A minibinder against a PRELI/MSF1 domain-containing protein

The target was a PRELI/MSF1 domain-containing protein, or one domain of it: MKVFSNAVTYNYSWDEVSTANWRKYGPWNNKSEHVIAVDTLSRTVDPETGILRTERLITCKQSAPDWLKTLMGNSMDVSYVFEASYVDPARKTLTMVSQNLTWSNLVNVQEEVTYTPLGNHQTQFQQSARVTALCGGWQRIKNSIEDTLVTRFKENAVKGREGFERVLEMSRIVFAEEKARQRALL

The starting binder had 69 residues: MNPKEVVKKILEELSEEDEEEREIAEELIKELKKINTEEELAKFLKKISKKFSPTKSAIILFFIYLYIN

The site was largely hydrophobic. The binder's fourth helix lay across target Trp103, Leu106 and Ile145, its third helix met target Trp67 and Leu71, and its first reached target Trp138 and Arg140. All structures and binding effects described here were computed, and none was measured. Each variant was made by editing the best design so far and was compared with it.

E13V replaced a first-helix glutamate that formed a salt bridge with target Arg140 and a hydrogen bond with Ser144. Predicted affinity fell sharply. Valine touched target Arg140 and Ile141, but both polar links vanished and binder Glu17 lost two hydrogen bonds. Nonpolar contact apparently could not replace this network.

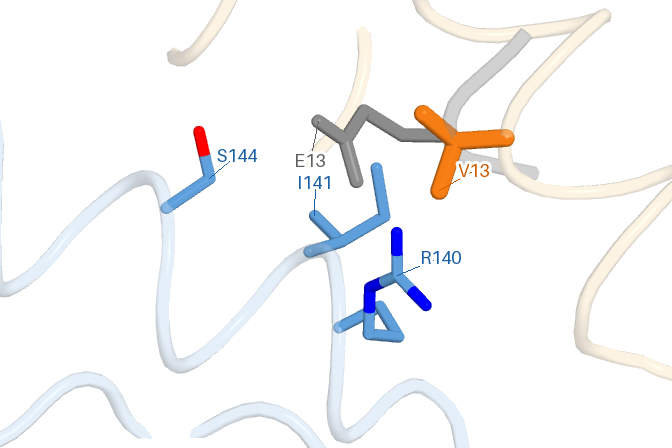
E13V beside target Arg140, Ile141 and Ser144, with the old side chain gray, the new one orange and target residues blue. Throughout, dashed lines are the polar contacts of just the one model drawn; the text follows the consensus of the predictions, so the two can differ.

A42V enlarged a third-helix alanine resting on target Trp67. The modelled interaction got stronger, and the edit was kept. Valine reached both Trp67 and Leu71 of the target, probably filling this hydrophobic patch better, although binder Leu41 lost contact with the tryptophan.

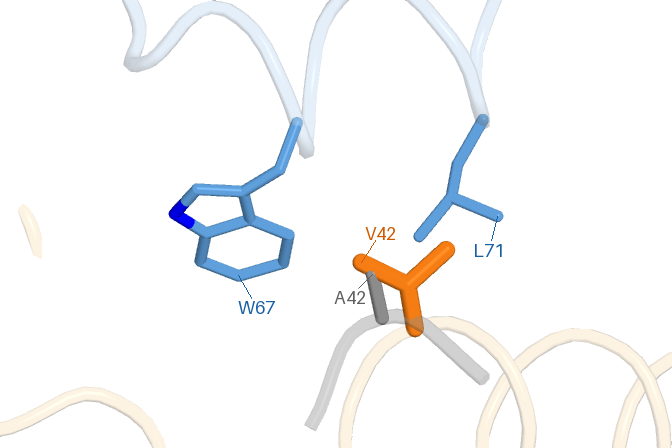
A42V beside target Trp67 and Leu71.

L14V shortened a first-helix leucine against target Trp138, while F62L removed a fourth-helix ring touching target Trp103, Leu106, Val107 and Ile145. Predicted binding was weaker. The valine still met Trp138, but the new leucine reached only Trp103 and Leu106, and binder Glu13 and Glu17 each lost a hydrogen bond. Either edit could have loosened the fit.

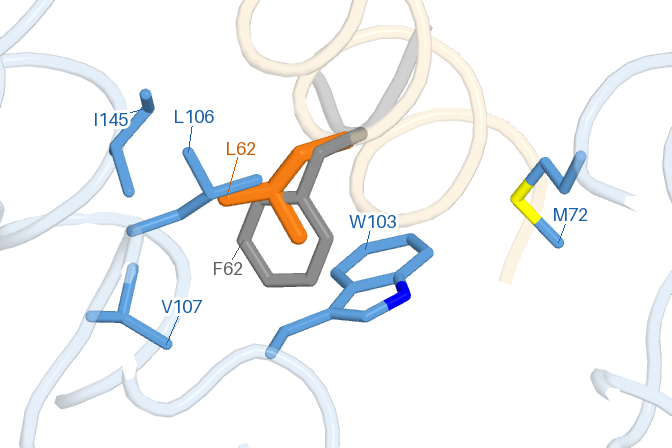
F62L among target Trp103, Leu106, Val107 and Ile145.

I60A and L61K changed fourth-helix neighbours, the first touching target Trp138 and the second target Leu71 and Met72. The modelled interaction became far weaker, and the binder could not be placed reliably. Trimming one hydrophobic side chain and putting a charge against nonpolar groups were both plausible causes.

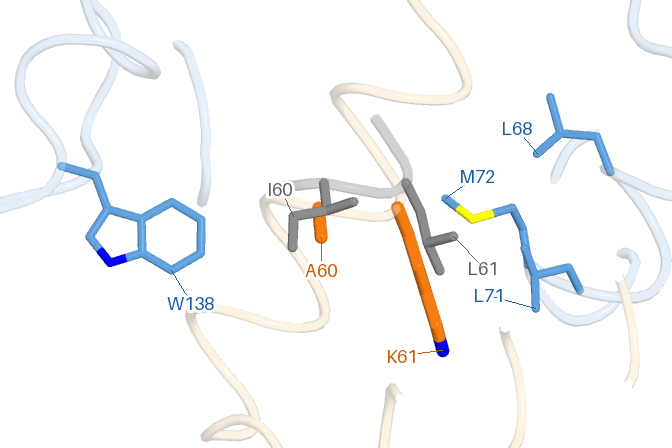
I60A and L61K with target Leu68, Leu71, Met72 and Trp138.

F62L was next paired with Y67M, which replaced a fourth-helix tyrosine that only grazed target Thr148 and Arg152. Predicted affinity rose, and both edits joined A42V. Leucine retained target Trp103, Leu106 and Val107, methionine found no lasting partner, and binder Tyr65 gained contact with target Trp103. A ring at position 62 thus seemed dispensable, though neither edit could be credited alone.

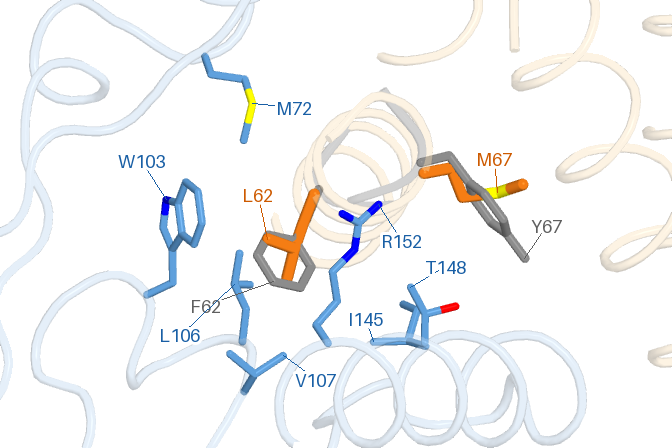
F62L and Y67M with target Trp103, Leu106, Val107, Thr148 and Arg152.

K56W replaced a fourth-helix lysine lying against target Trp138. Predicted binding was much weaker, with no dependable bound arrangement. Lysine can lay its flexible methylene chain along an aromatic ring, and a bulky, rigid indole may not have fitted that space.

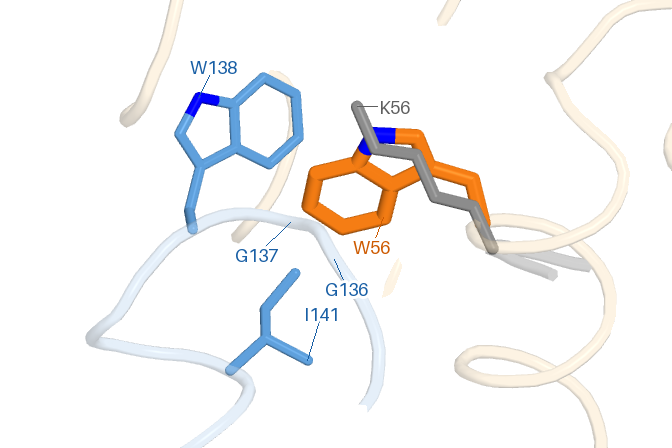
K56W near target Gly136, Gly137, Trp138 and Ile141.

L14G and K56I altered two side chains that both touched target Trp138. Predicted affinity dropped steeply, and the binder's position became uncertain. Glycine removes a side chain and tends to destabilize helices, while branched isoleucine lacks lysine's reach, so either might have disturbed the packing around the tryptophan.

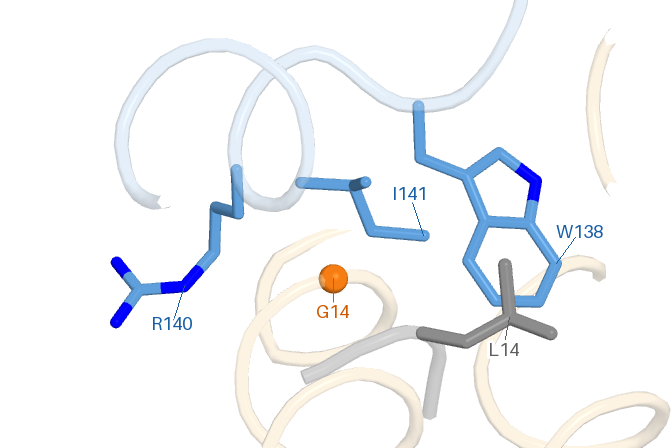
L14G near target Trp138, Arg140 and Ile141.

E17M replaced a first-helix glutamate that touched target Trp138 and hydrogen-bonded to the backbone of Gln139, Arg140 and Ile141. With it, N69Q lengthened the binder's last residue, which bonded to the backbone of target Ser63. The modelled interaction weakened greatly, leaving no trustworthy pose. Methionine cannot reproduce a carboxylate's hold on backbone amides, a likely cause that this pair did not isolate.

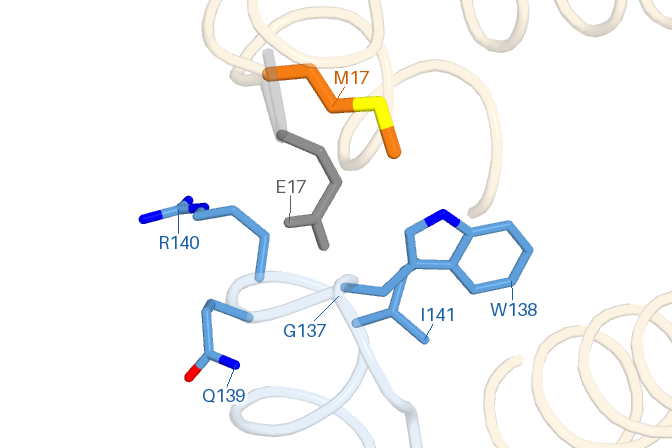
E17M laid onto the earlier design's pose, beside target Trp138, Gln139, Arg140 and Ile141.

K56V and A58L changed fourth-helix contacts with target Trp138 and Leu106, respectively. There was a large fall in predicted affinity. Both new residues kept those partners, but binder Glu21 lost its hydrogen bond and packing with Trp138, and binder Glu17 lost one bond. The altered shapes may have shifted the binder on the site.

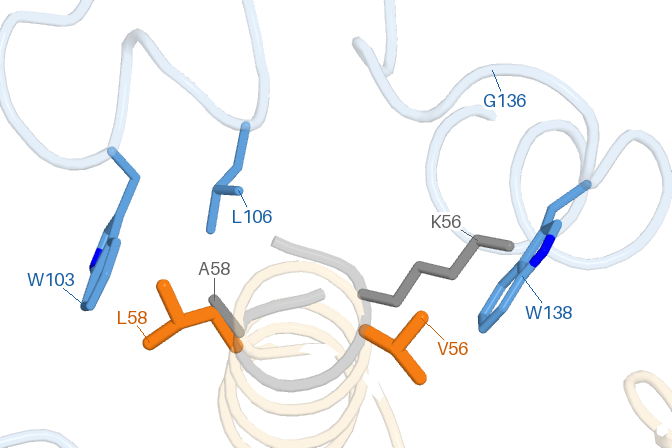
K56V and A58L with target Trp103, Leu106 and Trp138.

L14M, on its own, exchanged the leucine against target Trp138 for an unbranched chain. Predicted binding was far weaker. Methionine still touched the ring, while binder Ile59 gained target Ile145 and binder Ile68 lost target Trp67. These small shifts did not explain so large an effect.

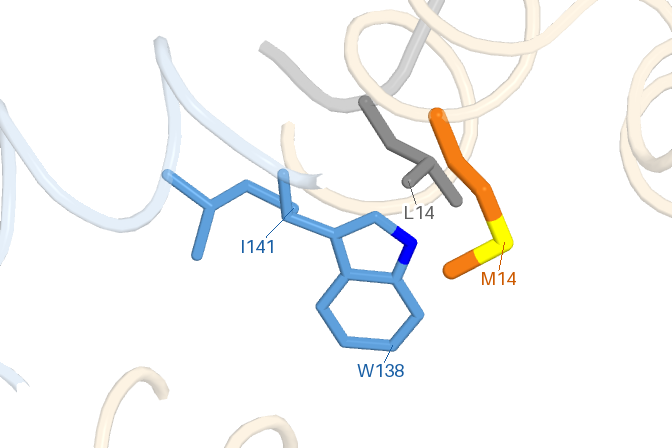
L14M beside target Trp138 and Ile141.

L14I changed the same leucine, and I68H replaced a fourth-helix isoleucine touching target Pro65 and Trp67. The modelled interaction got much weaker. Binder Ile14 met target Trp138 and Ile141, but histidine kept only Pro65, and binder Glu13 and Glu17 each lost a hydrogen bond. Altered shape at 14 or added polarity at 68 could have been responsible.

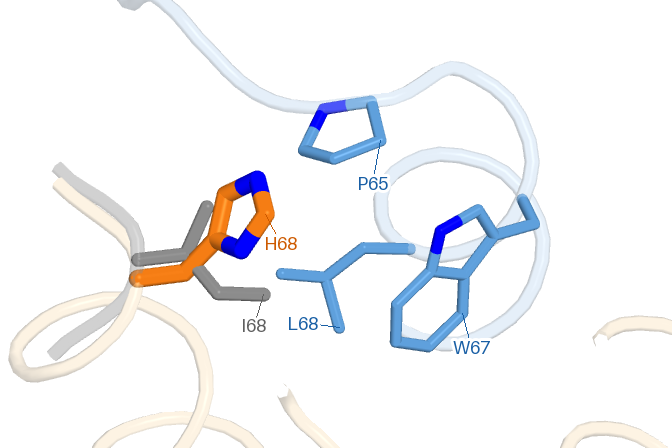
I68H beside target Pro65, Trp67 and Leu68.

E17F and L61F put rings in place of the glutamate bonded to the target's Gln139–Ile141 backbone and the leucine touching target Leu71 and Met72. Predicted affinity fell a long way, and no reliable complex emerged. Phenylalanine's side chain cannot make the glutamate's hydrogen bonds, although crowding at 61 may also have contributed.

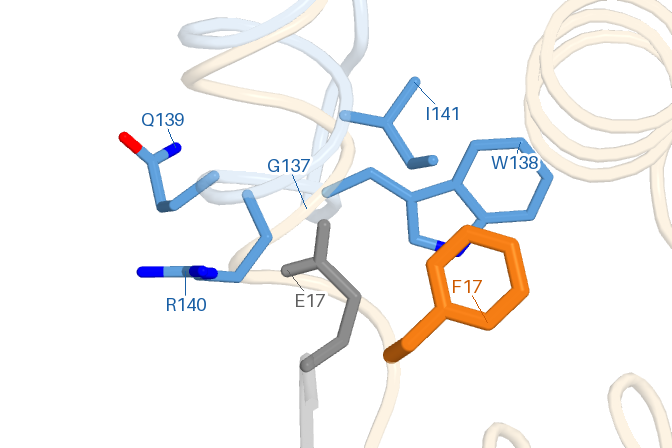
E17F laid onto the earlier design's pose, beside target Trp138, Gln139, Arg140 and Ile141.

T55H replaced a fourth-helix threonine that brushed target Leu106, and N69Q again lengthened the residue bonded to target Ser63. Predicted binding was stronger, and both edits were carried forward. Histidine hydrogen-bonded to the backbone of target Leu134. Glutamine kept the Ser63 bond, lay against target Arg152 and bonded to it through its own backbone. Either addition could have helped, and the result suggested that E17M had been the liability in the earlier pairing with N69Q.

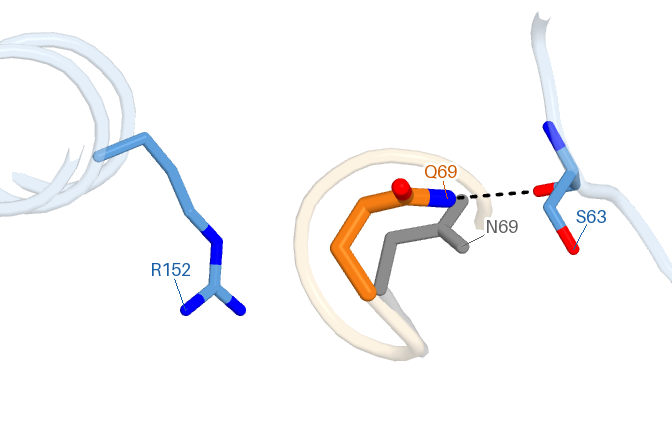
N69Q with target Ser63 and Arg152.

E16V replaced a first-helix glutamate against target Arg140, while Y65A removed a fourth-helix ring that hydrogen-bonded to target Gln62 and touched Ala64, Leu68 and Trp103. The modelled interaction weakened. Valine made no persistent contact, and alanine only skimmed the target. Losing the tyrosine's broad footprint was a plausible cause, though the two effects were not separated.

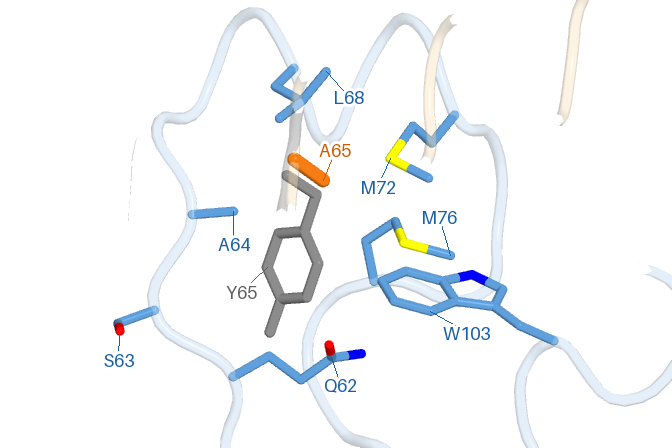
Y65A among target Gln62, Ala64, Leu68 and Trp103.

E26K reversed a second-helix charge with no regular target partner, and F63Y added a hydroxyl to a fourth-helix ring touching target Ile141, Ser144 and Ile145. Predicted affinity was essentially unchanged, and neither edit was kept. Lysine stayed out of the interface, while tyrosine preserved the ring's contacts and hydrogen-bonded to Ser144. That bond may only have repaid the cost of taking the hydroxyl out of water.

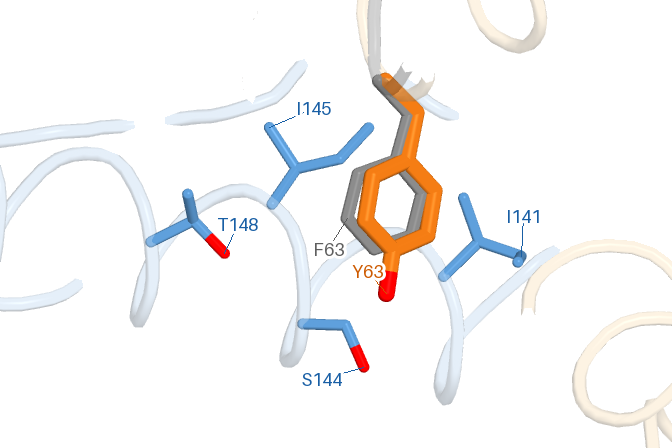
F63Y beside target Ile141, Ser144, Ile145 and Thr148.

L14V and F63A shrank the leucine on target Trp138 and the ring on target Ile141, Ser144 and Ile145. Predicted binding was weaker. Valine touched Trp138 and Ile141, but alanine retained only Ile145, and binder Tyr65 lost its bond to target Gln62. Reduced hydrophobic bulk at either position may have accounted for the decline.

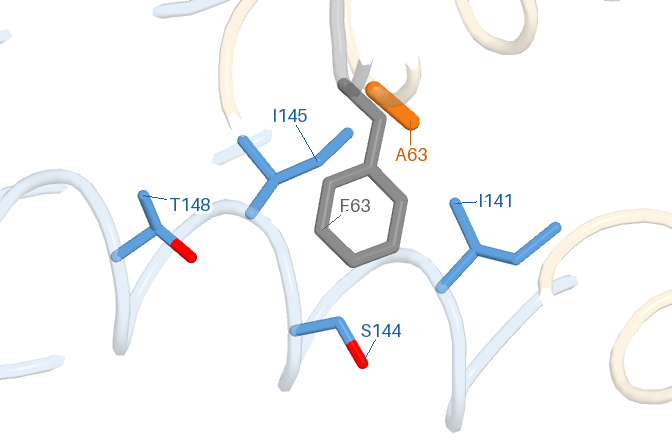
F63A beside target Ile141, Ser144, Ile145 and Thr148.

The best design overall carried A42V, T55H, F62L, Y67M and N69Q. Its interface was modelled with confidence, and its predicted binding was far stronger than that of the starting binder.

Its sequence was: MNPKEVVKKILEELSEEDEEEREIAEELIKELKKINTEEELVKFLKKISKKFSPHKSAIILLFIYLMIQ

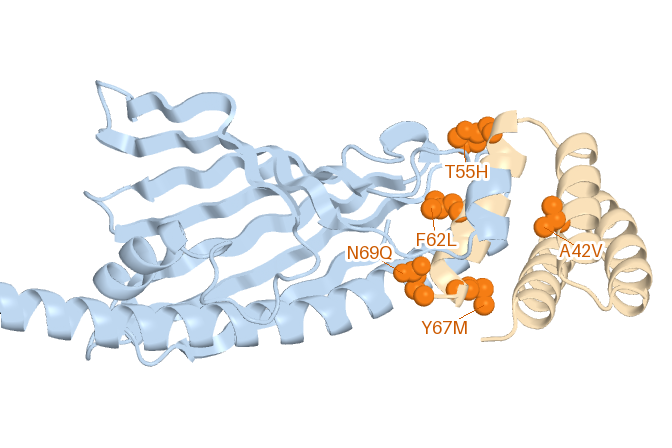
The final complex, with the target pale blue, the binder pale orange and side chains that differ from the start as orange spheres.

The predictions favored a hydrophobic centre with polar anchors at its edges. On the binder, this meant valine at 42 against target Trp67 and Leu71, nonpolar side chains at 60 to 62, and aromatic rings at 63 and 65. Around target Trp138 they favored binder Leu14 and Lys56, since every variant that altered either fared worse. The preferred anchors were binder Glu13 for target Ser144 and binder Glu17 for the target backbone, with binder His55 and Gln69, supported only as a pair, also bonding to backbone groups. The predictions argued against making those glutamates hydrophobic and, on the evidence of paired edits, against a charge at 61 or cutting the rings at 63 and 65 down to alanine.